Mutating a minibinder against a UspA domain-containing protein

The target was a UspA domain-containing protein from Halobacteria.

Target sequence: MYDHILLPTDGSVGVDRAIDHAIDAAARYGATLHVLYVVDGGVVNAYSGDEFVDGAEGAEETLEETGREAIDAVAALADDAGVEAVTAMRYGAPHEEILRYIDEEDVDLTVMGSKTRSGDYRRMLGSVTERVSRQSTAPVSIVKTTVEA

Starting binder: PPRRNLALYAEDDGGDYNIYLRPNTDDDDVGIDDDKNLVFKISLSGVTHAQVFDIMYKIYKKYV

Folding the sequences together gives this model.
């Protein structure tokens, strides 16, 4: 059955139904849960002008702190469920790093979240999720989560 | 030619699930629900995510 399940996270642990689905899958199949956060290098580059040198450093530190908190929170949830979790942080374009992780770690199922905003704004599938779904060599499950306004 | 050139993914669609099998592509113009070159789409009602994962595994083993 599935042996290595990947859960890429964007740092929004409290509202992400993908977390519950990934932990349930890992428990069901006796799989290792890989919890991955990708620090988006494109965002850091956008802030790296002379006027934003201190700001760019601060933004990267904030993203790293958010990522560490998120993957630690998911790992704690996995531990509560008796699931073996491995945490990782990568740097770069999220879809590229996720696809690379899938290949390097022999991931055979990826569970990804997609958020729907309430109100008039229609939900759009994120470009990261779409790119991973189209290019992954292993199955991908897309889990919708409705966020409150 | 290995079946590794196929993308297999599932999406929740308002409480139903859709499972898609299609050729891998990095073409951003191919939407998640695009039916061009689609090998198949399976629509499931009244299923759990665990049932969907079981179905996806069987498809994966058959085509990959």
């Amino acid at each position: 059955m599935y042996d290595h399940i990947l859960l890429p996270t964007d740092g929004s642990v409290g509202v992400d139904r993908a977390i519950d689905h990934a932990i349930d899958a890992a428990a069901r199949y006796g799989a290792t849960l890989h919890v991955l956060y990708v620090v988006d290098g494109g965002v850091v580059n956008a802030y790296s002008g002379d006027e934003f040198v201190d700001g760019a450093e601060g933004a990267e530190e904030t993203l790293e702190e958010t990522g560490r908190e998120a993957i630690d929170a998911v790992a704690a949830l996995a531990d509560d469920a008796g699931v073996e979790a491995v945490t990782a942080m990568r740097y770069g374009a999220p879809h590229e790093e996720i696809l690379r992780y899938i290949d390097e770690e022999d991931v055979d199922l990826t569970v990804m979240g997609s958020k729907t905003r309430s109100g008039d704004y229609r939900r759009m599938l994120g470009s990261v999720t779409e790119r991973v779904s189209r290019q992954s060599t292993a199955p991908v499950s897309i889990v919708k989560t409705t966020v409150e306004a | 030619p290995p079946r590794r050139n196929l993308a297999l993914y599932a999406e929740d669609d308002g409480g139903d699930y859709n499972i898609y099998l299609r050729p891998n592509t990095d073409d951003d113009d191919v939407g998640i629900d695009d039916d061009k070159n689609l090998v198949f789409k399976i629509s499931l009602s009244g299923v759990t995510h665990a049932q969907v994962f079981d179905i996806m595994y069987k498809i994966y083993k058959k085509y990959v």

All structures and binding effects described here were predicted by computation, and none was measured.

1. With Phe53Ile+Asp54Ile, the binder's predicted affinity fell far below that of the starting design. In the binder's helix, Phe53 had nestled among target Ala25, Tyr29, Leu109 and Ser141, while Asp54 had formed a salt bridge with target Arg28 and hydrogen bonded to Tyr29. The variant could not be placed reliably, so its contacts were unknown. A shorter, branched isoleucine may have failed to fill the space left by the ring, but the two mutations were not separated. The start remained the working design.

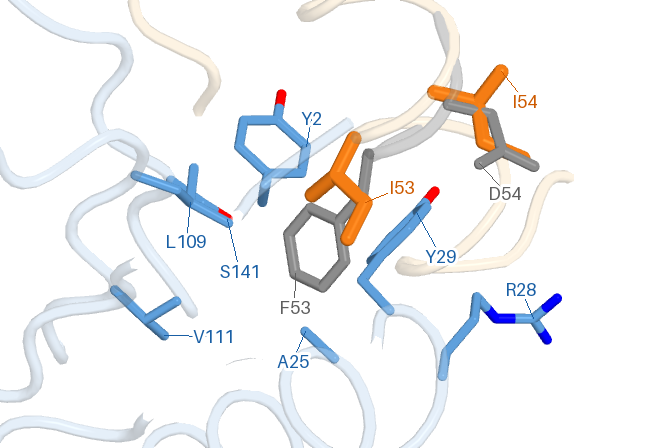
Phe53Ile+Asp54Ile, with old side chains in gray, new ones in orange, and target residues including Ala25, Arg28, Tyr29 and Leu109 in blue. These views use one predicted model apiece and draw its polar contacts as dashes; the text counts only contacts that most of the models share.

2. When the binder took on Tyr60Ile, the result was essentially no change in modelled binding. Tyrosine at this helix position had rested against target Pro139, and isoleucine did the same, suggesting that this nonpolar contact did not require an aromatic ring. The mutation was not kept.

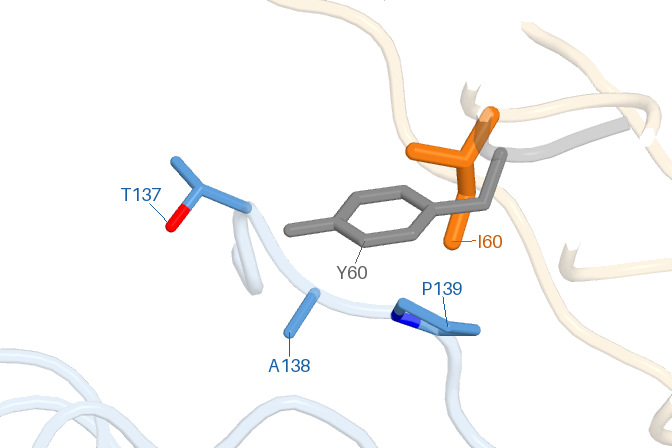
Tyr60Ile beside target Thr137, Ala138 and Pro139.

3. The Asp13Pro+Asp28Asn variant was predicted to bind about as well as the working design. Binder Asp13, in the first strand, had only grazed target Lys144, and proline made no lasting contact. In the binder's loop, Asn28 replaced the aspartate's salt bridges to target Arg131 and Arg134 with hydrogen bonds, so a neutral polar partner seemed adequate there. Neither mutation was carried forward.

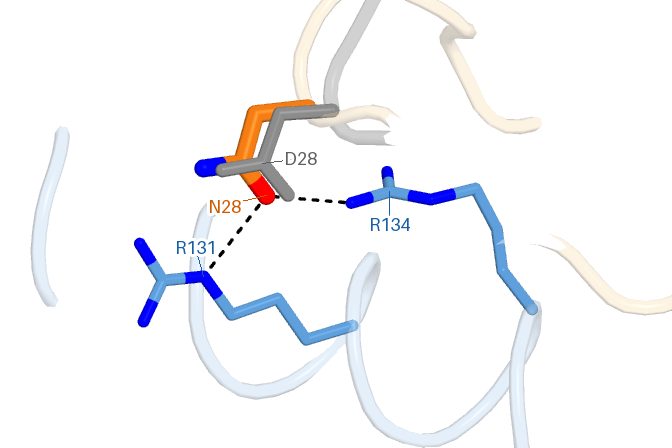
Asp28Asn with target Arg131 and Arg134.

4. Tyr57Met left the binder about equally potent at binding in the prediction. This helix residue lost its side-chain hydrogen bond to the backbone of target Met1, but still lay against Met1 and Tyr2 and kept a backbone hydrogen bond to Tyr2. The binder's tyrosine hydroxyl apparently added little, and the working design stayed unchanged.

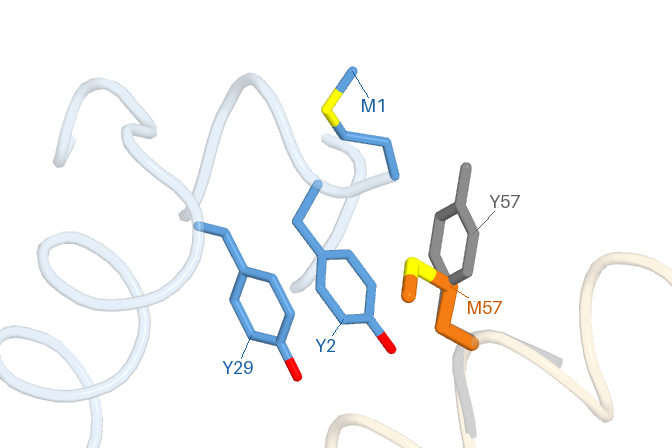
Tyr57Met near target Met1, Tyr2 and Tyr29.

5. With Ala50Leu, the computed affinity for the target rose sharply. Alanine in the binder's helix had reached only target Arg28. Leucine spread across Asp24, Ala25 and Arg28 of the target helix and gained a backbone hydrogen bond to Tyr29, while neighbouring binder His49 picked up packing against Asp24. The larger side chain probably filled an empty space, burying alanine and the carbon portions of the charged residues. This variant became the working design.

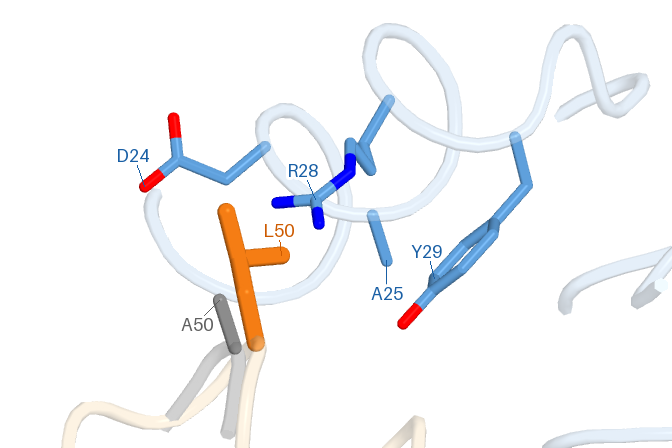
Ala50Leu against target Asp24, Ala25, Arg28 and Tyr29.

6. Adding Val30Met+Leu50Phe resulted in a loss of predicted binding. In the binder's loop, Met30 touched target Glu130 and Arg131 as well as Arg134, but lacked valine's backbone hydrogen bond to Arg134, and nearby binder Asp28 lost its salt bridge to Arg131. Phe50 still met target Asp24 and Arg28 but gave up leucine's contacts with Ala25 and Tyr29. A flat ring may have fitted less well than leucine, although the altered loop could also have been responsible. Both mutations were dropped.

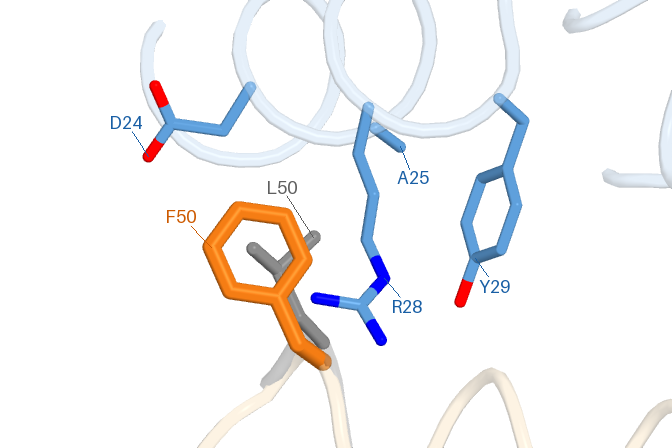
Leu50Phe alongside target Asp24, Ala25, Arg28 and Tyr29.

7. The Ile32Asp+Met56Gln variant was expected to bind less tightly than the working design. Ile32 in the binder's loop had leaned on target Glu130 and Ile142, whereas aspartate found no stable partner. In the helix, Gln56 exchanged methionine's packing against target Pro139 for a hydrogen bond to the Val140 backbone. Both mutations removed nonpolar contact, and one put a negative charge near a glutamate, so either could have caused the decline. Neither was kept.

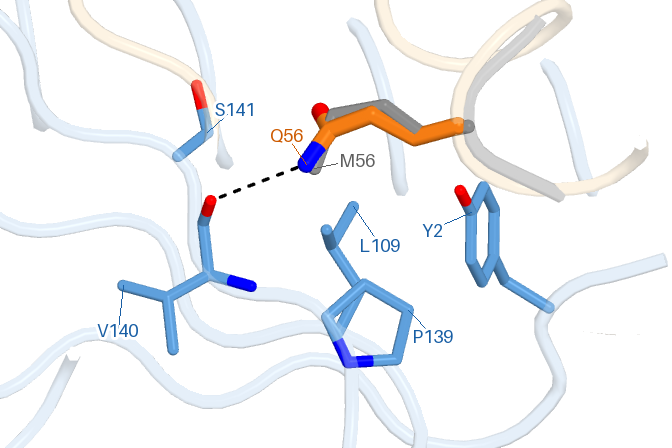
Met56Gln among target Tyr2, Leu109, Pro139, Val140 and Ser141.

8. Met56Ser rendered the binder far less potent at binding, as modelled. Methionine had extended from the binder's helix to target Pro139, and with serine no dependable bound arrangement emerged. Because this was a single mutation, it pointed directly to position 56. A need for a long nonpolar side chain would fit both this result and the glutamine variant. Met56 stayed.

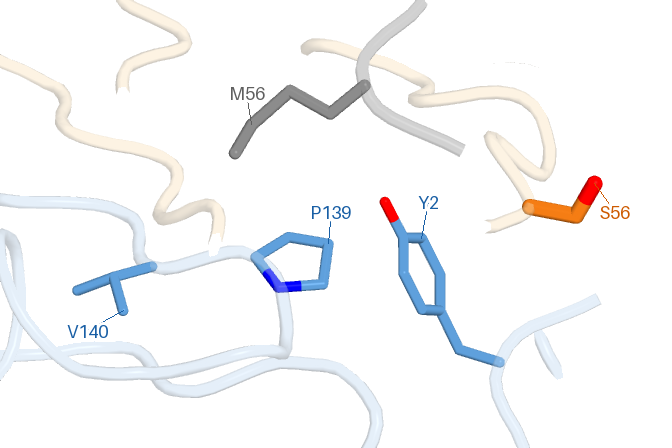
Met56Ser laid onto the earlier design's pose, with target Tyr2, Pro139 and Val140.

9. With Glu11Ile+Asp12Leu, the predicted affinity rose. Both positions lay in the binder strand that paired with the target's strand. Ile11 still touched target Lys144 but lost glutamate's salt bridge to it. Leu12 gave up a salt bridge to target Arg17, kept the backbone pairing with Ile142, extended it to Lys144 and settled against Val143. Longer pairing and added nonpolar contact plausibly outweighed the lost charge pairs, though neither mutation could be credited alone. Both joined Leu50 in the working design.

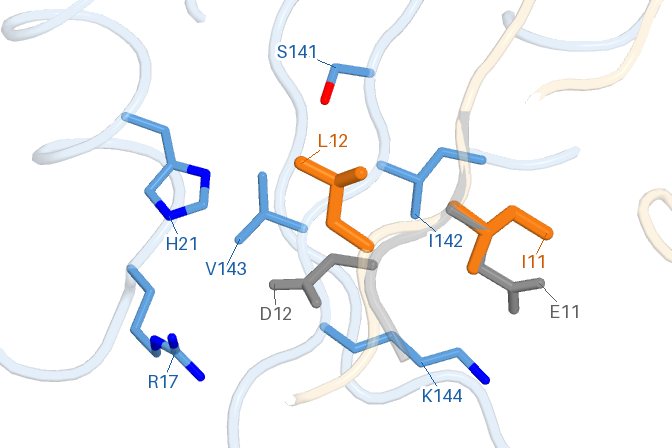
Glu11Ile+Asp12Leu with target residues including Arg17, Ile142, Val143 and Lys144.

10. When the binder took on Leu50Asp, the result was a large loss of computed binding. Aspartate formed a salt bridge with target Arg28 but abandoned leucine's contacts with Asp24, Ala25 and Tyr29, and binder His49 lost its hydrogen bond to Asp24. The new charge pair apparently could not replace a well-fitted nonpolar group, and repulsion from target Asp24 may have added to the cost. Leu50 was retained.

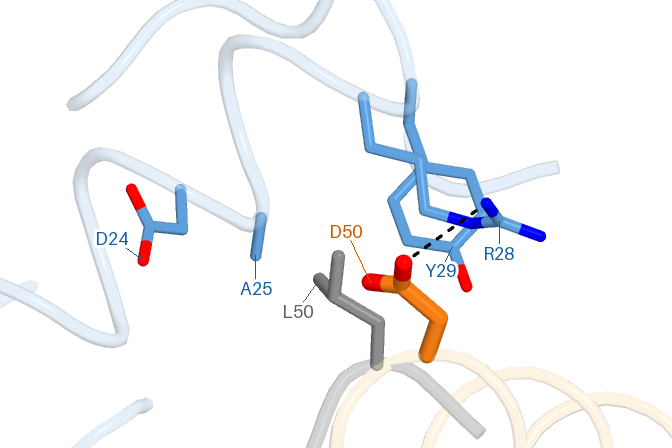
Leu50Asp facing target Asp24, Ala25, Arg28 and Tyr29.

11. The Asp54Asn variant was predicted to bind about as tightly as the working design. The amide at this helix position kept a hydrogen bond to target Tyr29, but lost the backbone hydrogen bond to that residue and the salt bridge to Arg28. That bridge seemed to contribute little, as is common where water competes for the charges. The mutation was not adopted.

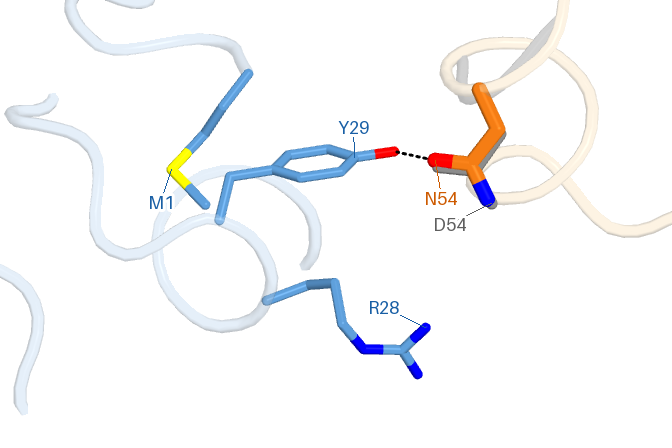
Asp54Asn near target Met1, Arg28 and Tyr29.

12. Asp54Ala made the binder neither clearly more nor less potent at binding in the model. Alanine merely brushed target Tyr29 and made none of aspartate's polar contacts. This tolerance suggested that Phe53Ile had been the main problem in variant 1, although isoleucine at 54, which favors helices less than alanine does, might have carried its own penalty. The working design kept Asp54.

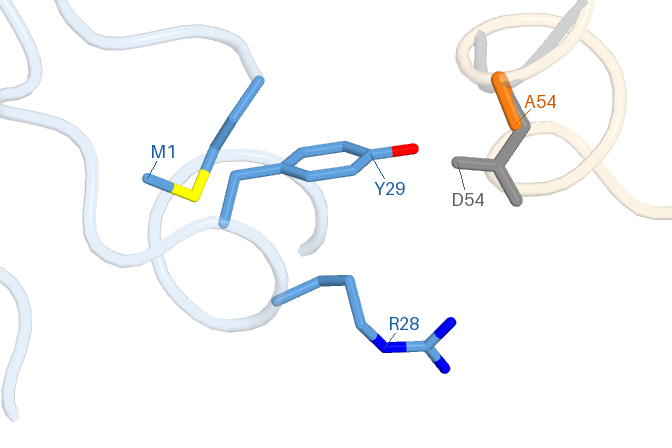
Asp54Ala with target Met1, Arg28 and Tyr29.

13. With Tyr57Glu, the expected affinity stayed roughly where it was. Like tyrosine, glutamate lay along target Met1 and Tyr2 and preserved the backbone hydrogen bond to Tyr2. Together with the methionine result, this implied that quite different side chains of reasonable length could serve at this spot on the binder's helix. The mutation was set aside.

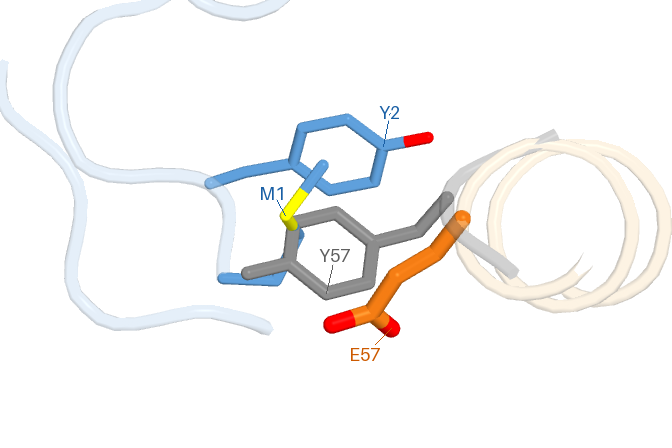
Tyr57Glu beside target Met1 and Tyr2.

14. Giving the binder Tyr60His produced no appreciable change in predicted binding. Histidine maintained the helix's contact with target Pro139 and added a hydrogen bond to the Thr137 backbone. The extra bond may simply have replaced one that those groups would otherwise make with water. Tyr60 remained in the working design.

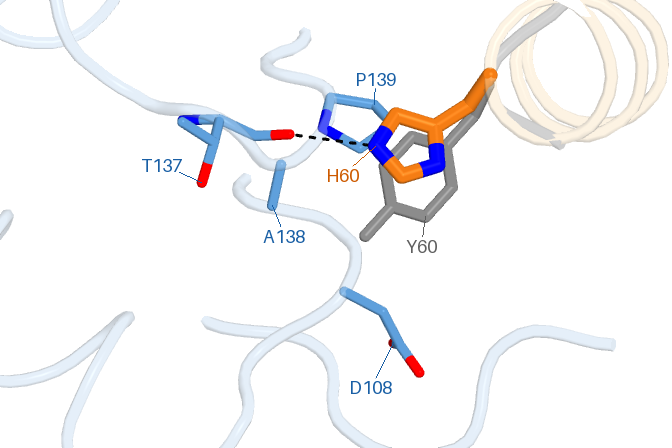
Tyr60His near target Asp108, Thr137, Ala138 and Pro139.

15. The Asn24Arg variant was predicted to bind more tightly than the working design. Asparagine in the binder's loop had touched target Gln135 and hydrogen bonded to the backbones of Arg134 and Ser136. Arginine kept the Gln135 contact and bonded to that residue's backbone instead. These contacts did not clearly explain the gain, though a positive charge might suit the exposed carbonyls at the end of a target helix. Arg24 was carried forward.

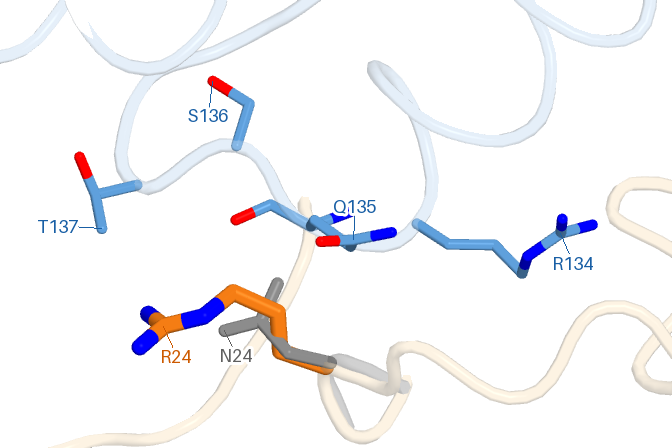
Asn24Arg alongside target Arg134, Gln135, Ser136 and Thr137.

16. Leu8Trp rendered the binder much less potent at binding, according to the prediction. Like leucine, tryptophan in the binder's strand sat against target Pro139 and paired its backbone with Val140, so the contacts did not account for the drop. One possibility was that the bulky ring strained the binder's own packing next to the interface. Leu8 stayed.

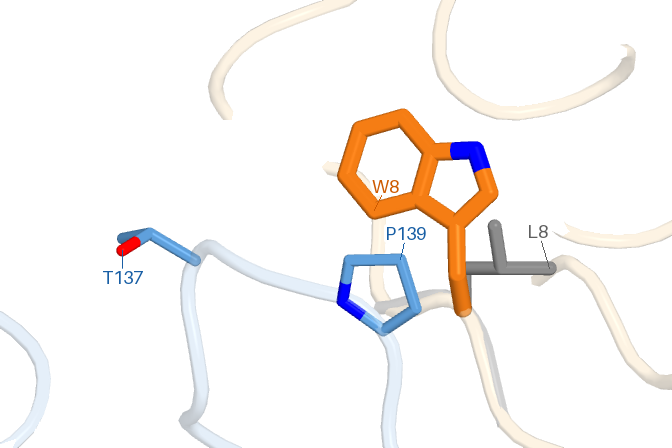
Leu8Trp with target Thr137 and Pro139.

17. With Asp33Leu+Tyr57Phe, the computed affinity held about steady. In the binder's loop, Leu33 traded a salt bridge to target Arg123 for packing against Arg123 and Leu125. In the helix, Phe57 lost the hydrogen bond to the backbone of target Met1 but kept its other contacts with Met1 and Tyr2. Both mutations may have been neutral, or their effects may have cancelled. Neither was kept.

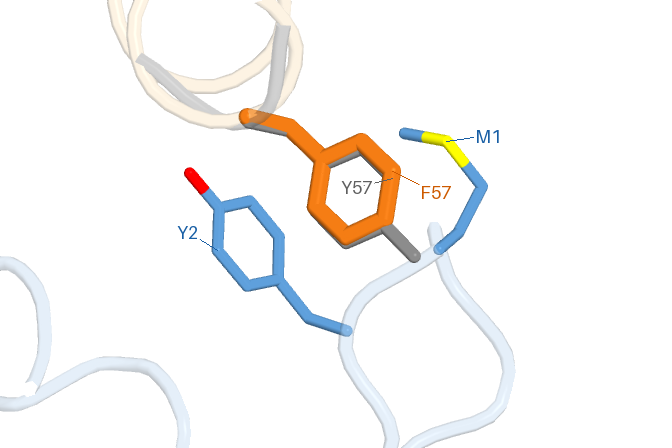
Tyr57Phe next to target Met1 and Tyr2.

The best design overall was variant 15, which carried Glu11Ile+Asp12Leu+Asn24Arg+Ala50Leu. It had a confidently modelled interface and was predicted to bind far better than the start.

Final binder: PPRRNLALYAILDGGDYNIYLRPRTDDDDVGIDDDKNLVFKISLSGVTHLQVFDIMYKIYKKYV

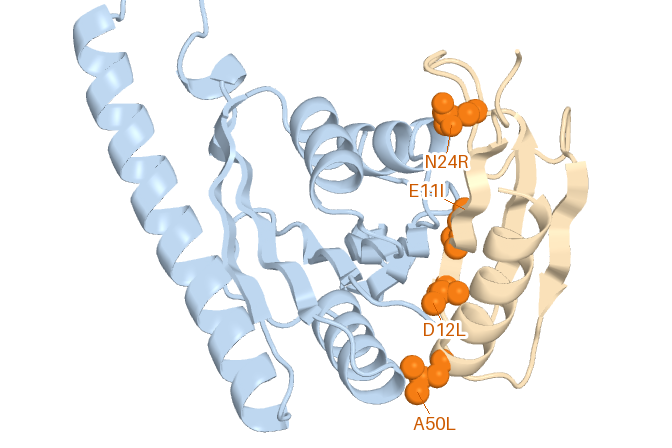
The whole final complex, with the target in pale blue, the binder in pale orange and side chains that differ from the start as orange spheres.

Against this target, the predictions favored a binder strand whose positions 8, 10 and 12 paired with the target backbone from Val140 to Lys144. Leucine suited position 8, and isoleucine and leucine together did better than acidic residues at 11 and 12. In the binder's helix, they favored well-fitted nonpolar side chains: Leu50 against target Asp24, Ala25 and Arg28, Met56 against Pro139, and probably Phe53 among Ala25, Tyr29 and Leu109. In the binder's loop, they preferred arginine at 24, beside target Gln135. Keeping binder Val30 and Ile32 near target Arg134 also looked prudent, though neither was changed alone.

Binder positions 54, 57 and 60 tolerated varied chemistry, and gaining or losing a polar contact there made little predicted difference. The choices to avoid were tryptophan at 8, aspartate at 50 and a small polar residue at 56, along with any trade of snug nonpolar packing for a lone salt bridge.